# Editing a minibinder against chorismate mutase

The surface this binder covers on chorismate mutase is a mix of greasy and charged patches. On one side, a loop and its flanking helices expose valine, leucine and backbone groups available for hydrogen bonds. On the other, a helix presents isoleucine and valine among acidic, basic and polar neighbours.

Target sequence: MSTIPKAQHCTTMAEVRQHIDALDECIVALVAERSDYMTQAARIKQRADQIVDLERVEFIVARVKAQAARLGAPPEILEATYRAMIDASIVYEQRTFDKIHAAQNQAGVSA

Starting binder, a helical protein of 84 residues: SAEELFRRLRKFFRQVLRMKSPAAQEVVARQVRRFLAEMARGEFSPKERKEFIKLAKKQVRLFFRQVNAPEMERAVLKEVEAAE

The predicted pose of the binder on its target:
Amino acid sequence: MSTIPKAQHCTTMAEVRQHIDALDECIVALVAERSDYMTQAARIKQRADQIVDLERVEFIVARVKAQAARLGAPPEILEATYRAMIDASIVYEQRTFDKIHAAQNQAGVSA
Amino acid sequence: SAEELFRRLRKFFRQVLRMKSPAAQEVVARQVRRFLAEMARGEFSPKERKEFIKLAKKQVRLFFRQVNAPEMERAVLKEVEAAE
């Protein structure tokens, strides 16, 4: 079983904020990569009503809550964060789907 | 087929109603428009068209009332009624 990194002991709020800021840079990069996969999903899907997939949403949320529990992190933080991120991702994916269809229609590349 | 379009509309709304997300308002509005366009292009009997419109109105009301968005409800219902 892999070792899980432990937060460094801090004695000032400046130290706490410095470490959180560094973690946030990593989180942003990971979310950016995740959103790239939403762009690909929008390209691959044949119909826009395939974008909302509640079974998949609940699978993801359950998985991240289980992972949070295993790491000793509060599962409620992961659930709230992932539900908000998924909601925003669905909006993004639908808009991207529509852009892809509009670009194809303008280029005259119809089936 | 009419049966397939009904199934897809029911499934879509079941999912967004259970999500209970106000962020889904635009998603719902755009998807309803797509369903109406598919109905208009399809070969549906007058009875099937009436039943589809009735179902769409019911689902639109349920969703937008759940998220307390009466202006969007009125706008989307107007589009559904115009497709009759």

The binder's first helix lies against target V52 and L54, while its second spans from target A48 and D49 to Q94, R95 and D98. Each trial makes one edit to the binder and compares the result with the parent, the best design so far. All structures and outcomes are computed predictions, with no lab measurement behind them.

## Trial 1: Q15→R

Q: How does Q15→R change binding?

A: It erodes predicted binding. In the parent, Q15 on helix 1 rests against target V52 and L54 and hydrogen-bonds to their backbone. With arginine, the binder cannot be placed reliably. Glutamine's amide both donates and accepts hydrogen bonds, a pairing that the longer arginine probably cannot reproduce.

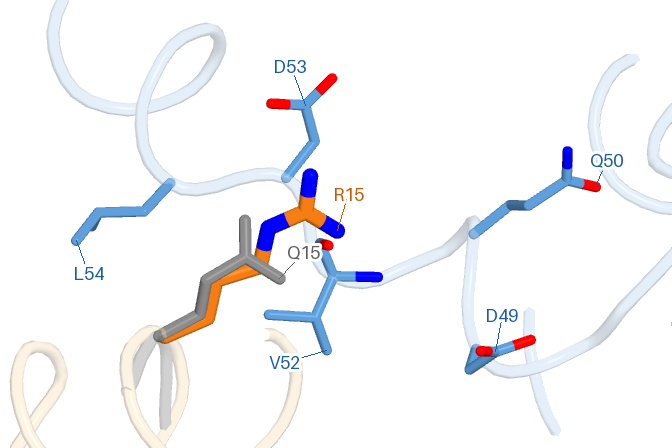
Q15→R overlaid on the parent's pose near target V52 and L54, with the old side chain gray, the new one orange and target residues blue. In every panel, a dashed line is a polar contact in that particular model; the text goes by what most predictions agree on, which may be fewer bonds.

## Trial 2: F12→S

Q: Is F12→S likely to hurt the interaction?

A: Yes, it is predicted to hurt. F12 on helix 1 only grazes target D49 and V52, yet serine leaves the binding position uncertain. Such light contact hardly explains the loss, though the ring may also support the binder's own fold.

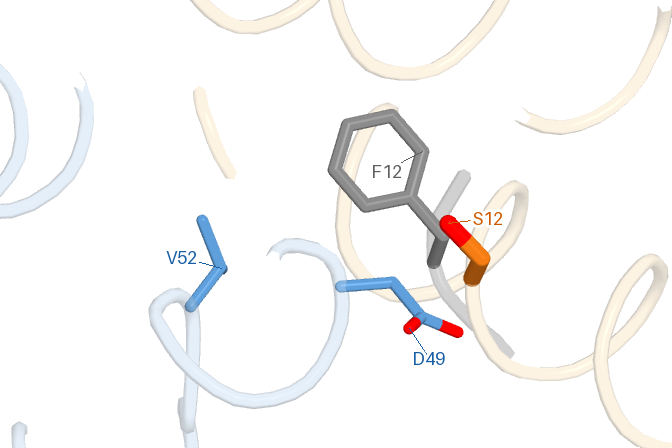
F12→S overlaid on the parent's pose near target D49 and V52.

## Trial 3: A24→L

Q: Does A24→L bind better or worse than the parent?

A: Far better, by prediction, and it becomes the parent. A24, in the loop before helix 2, makes no lasting target contact. Leucine reaches target D87 and I90, probably filling space that alanine leaves empty. Nearby, binder F12 settles against target V52, and binder V27 against target I90.

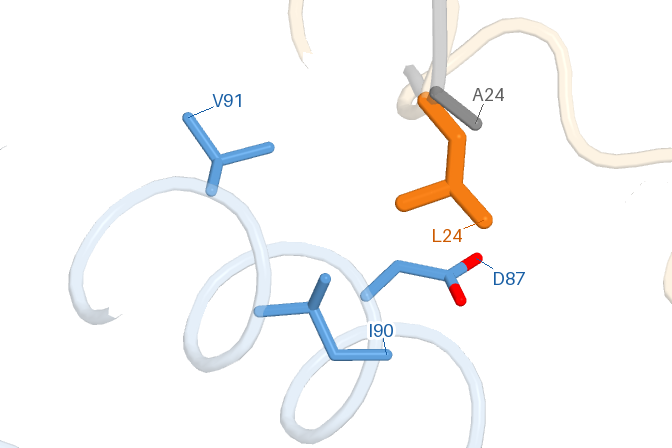
A24→L beside target D87, I90 and V91.

## Trial 4: E26→Q

Q: Does E26→Q improve complementarity at the interface?

A: No, modelled binding worsens sharply. E26 on helix 2 forms a salt bridge with target R95. Glutamine has a similar shape but no charge, and the variant finds no convincing position on the target. Negative charge seems to matter here.

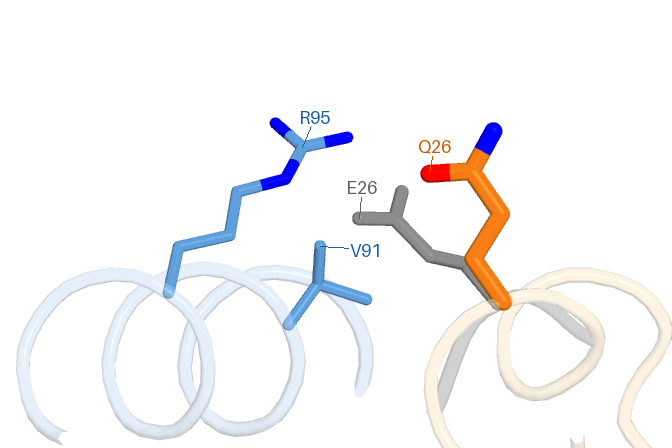
E26→Q overlaid on the parent's pose near target V91 and R95.

## Trial 5: L24→S

Q: How does L24→S look for binding?

A: Very poor: predicted binding falls a long way. Serine gives up the loop's contact with target D87 and I90, and binder F12 loses its packing against target V52. Helix 2 contacts also shuffle. A small polar side chain apparently cannot replace leucine's greasy bulk.

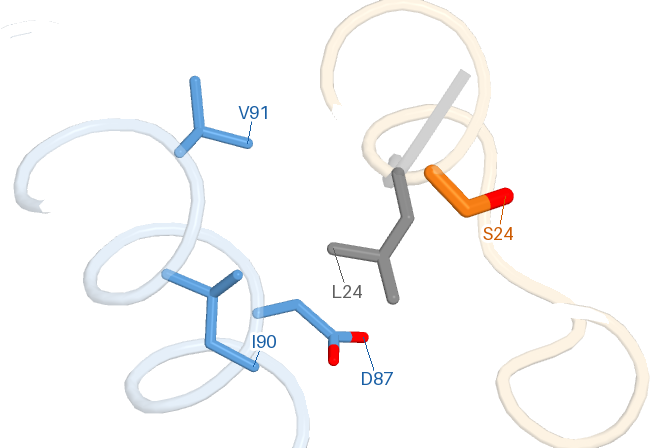
L24→S beside target D87, I90 and V91.

## Trial 6: E26→D

Q: Is E26→D bad news for binding?

A: No, the prediction is about neutral. The shorter aspartate loses the salt bridge to target R95 and merely brushes target Q94. Set beside the glutamine result, this suggests that the negative charge counts for more than that particular bridge. The parent keeps E26.

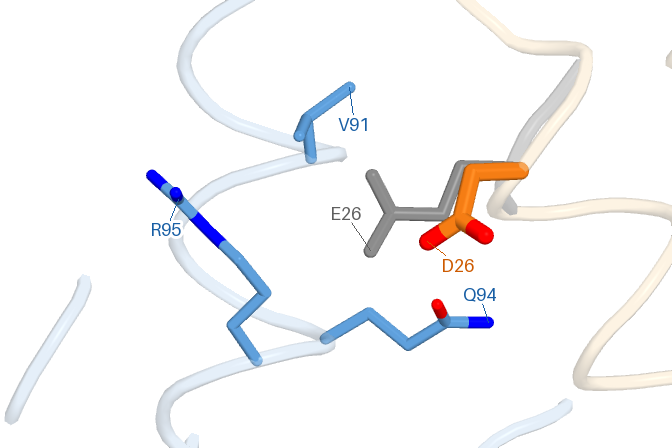
E26→D beside target V91, Q94 and R95.

## Trial 7: E81→R

Q: What does E81→R do to binding?

A: It leaves computed binding about as it is. Binder position 81 lies on helix 4, where neither side chain holds a target contact, which probably explains why the charge can flip. The edit is not carried forward.

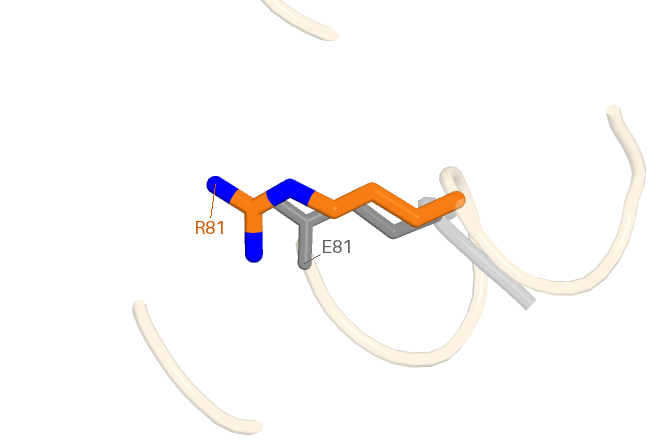
E81→R, with no target residue close enough to draw.

## Trial 8: M19→W

Q: Is M19→W likely to harm the interaction?

A: Yes, the predicted harm is large. In the parent, M19 on helix 1 lightly touches target V52, L54, V57, D87 and I90. Tryptophan presses against the hydrophobic members of that set, reaches target I86 and hydrogen-bonds to target D87. These richer contacts do not explain the loss, although the bulky ring may crowd the site.

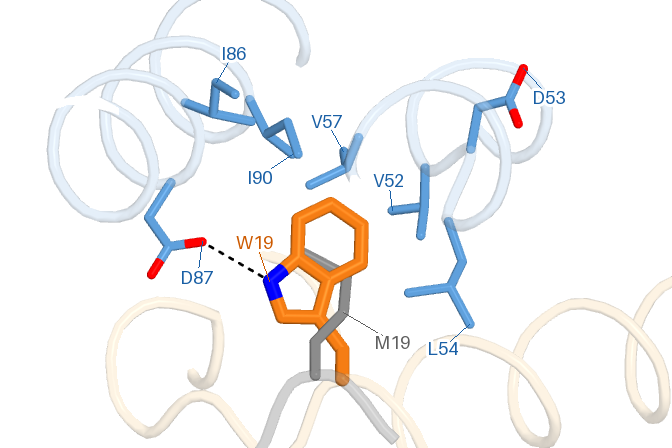
M19→W among target V52, L54, V57, I86, D87 and I90.

## Trial 9: F35→M

Q: Does F35→M leave binding better or worse than the parent's?

A: Worse, as modelled. F35 on helix 2 lies against target D49. Methionine keeps that contact, and binder Q31 even gains one with target A48, so the contacts give no clear cause. Perhaps a flat, rigid ring fits better than a flexible chain.

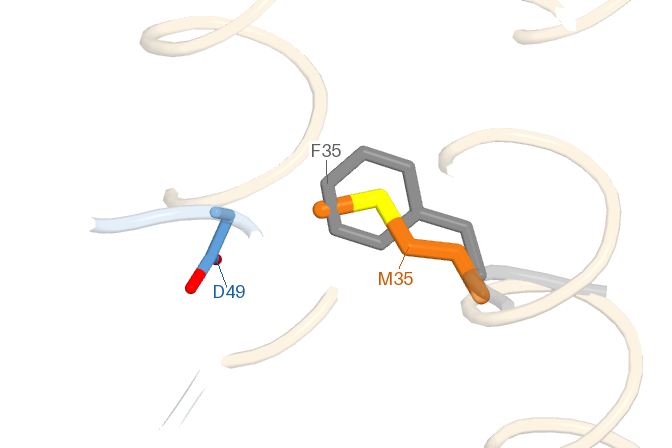
F35→M beside target D49.

## Trial 10: R30→N

Q: Does R30→N improve the fit to the target?

A: No, predicted binding is far worse. R30 on helix 2 leans on target Q94 and forms a salt bridge with target D98, while sitting near the like charge of target R95. Asparagine yields no dependable complex, so it is unclear whether removing arginine or introducing asparagine is responsible.

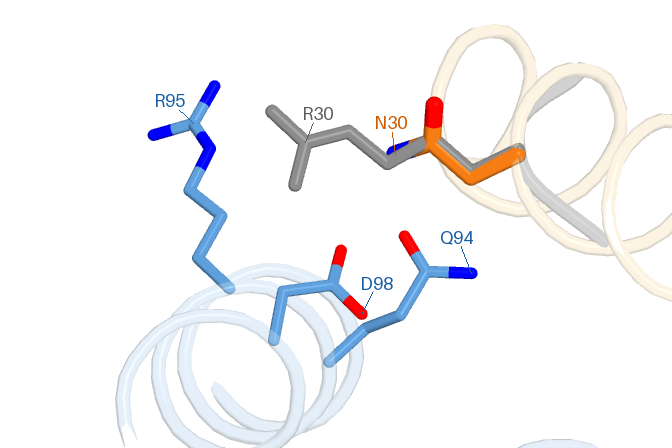
R30→N overlaid on the parent's pose near target Q94, R95 and D98.

## Trial 11: Q31→I

Q: How does binding look with Q31→I?

A: Poor, with a steep predicted decline. Q31 on helix 2 hydrogen-bonds to the backbone of target D49. Isoleucine sits against target A48 and D49 but cannot make that bond. Binder L24 also loses its contact with target D87, binder E26 its bridge to target R95, and binder V27 its backbone hydrogen bond to target Q94. The glutamine may help seat the whole helix.

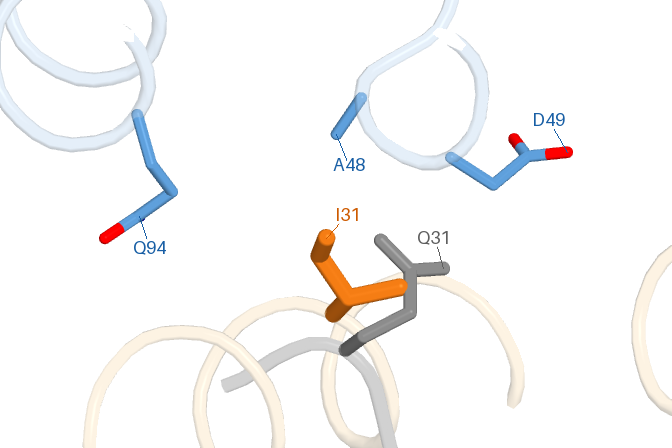
Q31→I beside target A48, D49 and Q94.

## Trial 12: F35→I

Q: Is F35→I bad news for binding?

A: Yes, modelled binding suffers badly. Isoleucine fails to hold the ring's contact with target D49, and binder L24 loses its packing against target D87. The shorter, branched side chain probably lacks the reach.

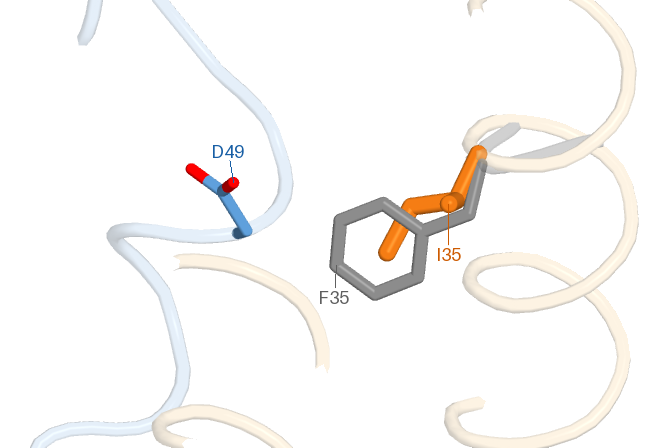
F35→I beside target D49.

## Trial 13: F44→L

Q: How does F44→L affect binding?

A: Predicted binding stays about level. F44 sits in a binder loop, and neither it nor leucine steadily touches the target. Exchanging hydrophobic residues here seems to be tolerated, and the parent stays as it is.

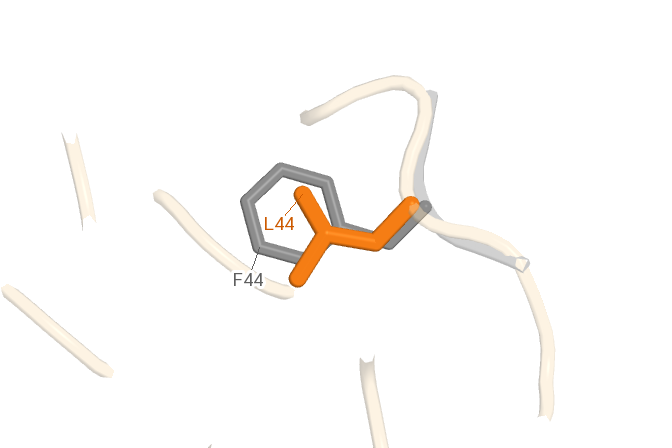
F44→L, with no target residue near enough to show.

## Trial 14: S21→Y

Q: Would S21→Y hurt the interaction?

A: Yes, it is expected to hurt greatly. S21, in the loop after helix 1, hydrogen-bonds to target D87. With tyrosine, no trustworthy binding arrangement emerges. Both residues carry a hydroxyl, but tyrosine holds it at the end of a large ring that probably does not fit.

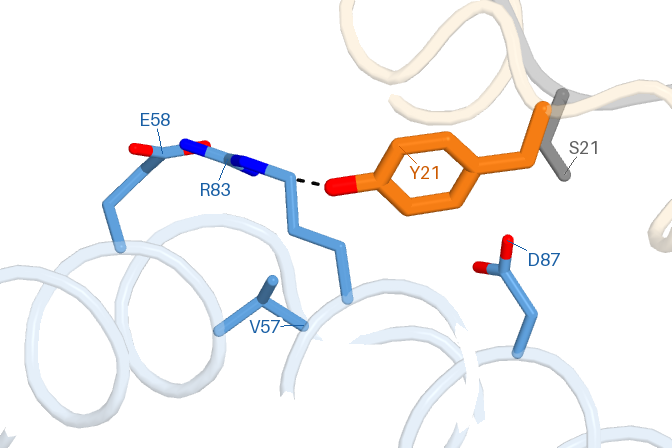
S21→Y beside target V57, E58, R83 and D87.

## Trial 15: R30→S

Q: Is binding better or worse with R30→S?

A: Better, by prediction, and this variant becomes the parent. Serine only skims target Q94 and D98, giving up the salt bridge, and binder V27 loses its backbone hydrogen bond to target Q94. In exchange, binder M19, Q31 and R34 gain packing against target L54, A48 and F97, respectively.

Less repulsion from target R95 may help, but asparagine removes the charge too and fares far worse. Serine's smaller size may be what lets the binder settle.

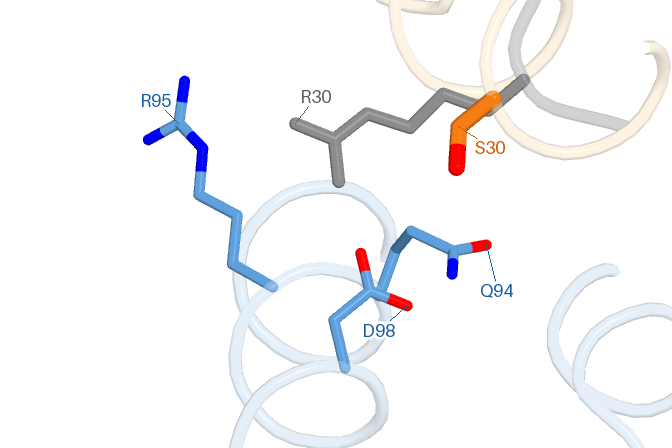
R30→S beside target Q94, R95 and D98.

## Trial 16: L24→K

Q: Does L24→K make the surfaces more complementary?

A: No, computed binding drops steeply. Leucine nestles against target D87 and I90, whereas lysine leaves the binder's placement unresolved. Lysine could in principle pair with the aspartate, but alanine, serine and lysine all trail leucine, suggesting that this spot favors hydrophobic bulk.

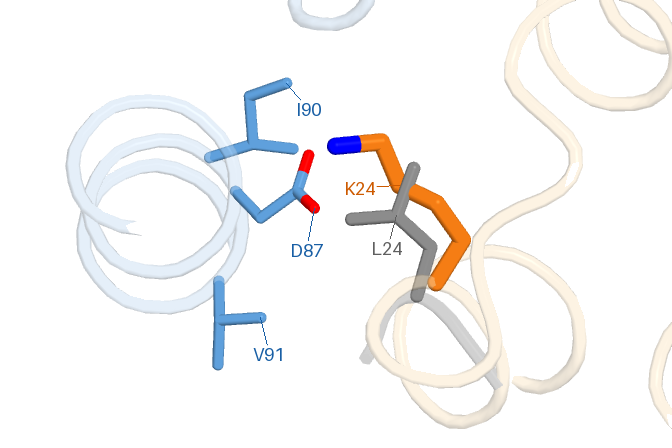
L24→K overlaid on the parent's pose near target D87, I90 and V91.

## Trial 17: F35→R

Q: What is the outlook for F35→R?

A: Very poor: predicted binding deteriorates severely. Phenylalanine rests on target D49, and with arginine the complex is no longer well defined. An acidic neighbour does not guarantee a useful salt bridge. Together with methionine and isoleucine, this result points to the ring's shape as important.

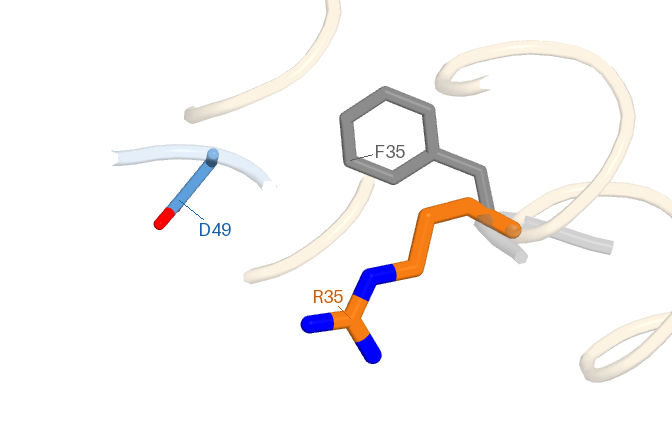
F35→R beside target D49.

## Trial 18: R34→I

Q: Is R34→I bad news for binding?

A: No, it is good news: predicted binding rises, and the edit is kept. R34 on helix 2 contacts target A48 and F97 and forms a salt bridge with target D98. Isoleucine retains only the contact with target A48. Meanwhile, binder S30 gains packing and a hydrogen bond with target Q94, and binder R8 gains packing against target D49 as binder Q31 loses it. A compact hydrophobic residue may let the helix sit more snugly.

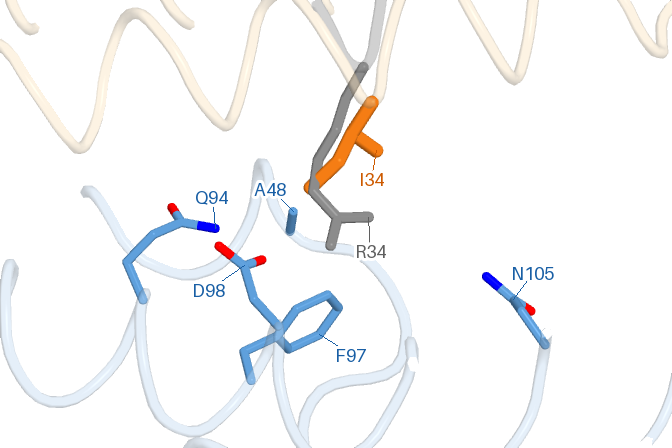
R34→I beside target A48, Q94, F97 and D98.

## The best design: A24→L, R30→S and R34→I

The top-ranked variant carries these three edits. It is predicted to bind far better than the start, and its interface is modelled with confidence.

Final sequence: SAEELFRRLRKFFRQVLRMKSPALQEVVASQVRIFLAEMARGEFSPKERKEFIKLAKKQVRLFFRQVNAPEMERAVLKEVEAAE

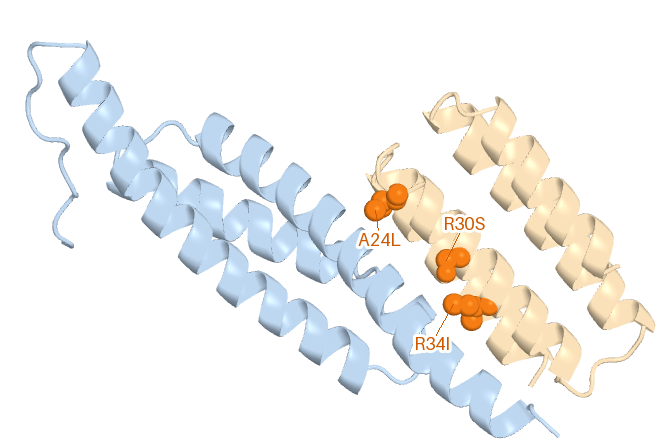
The whole final complex, with the target pale blue, the binder pale orange and side chains that differ from the start as orange spheres.

## What this target wants from a binder

Around target V52 and L54, the predictions favor glutamine at binder position 15 to bond with the backbone, surrounded by packing from binder F12, V16, R18 and M19. At target D87 and I90, they favor a small hydrogen-bonding serine at binder position 21 and a hydrophobic leucine at 24.

Along the binder's second helix, they favor an acidic residue at 26 near target R95, serine at 30 facing target Q94 and D98, and glutamine at 31 for the backbone of target A48 and D49. Isoleucine at binder position 34, tried only alongside S30, suits target A48, while phenylalanine at 35 suits target D49.

The predictions disfavor large rings at binder positions 19 and 21, small or charged residues at 24, neutral glutamine at 26, asparagine at 30, and every tested replacement of binder F12, Q15, Q31 and F35. Overall, they favor backbone hydrogen bonds and well-sized packing groups more consistently than extra contacts or salt bridges.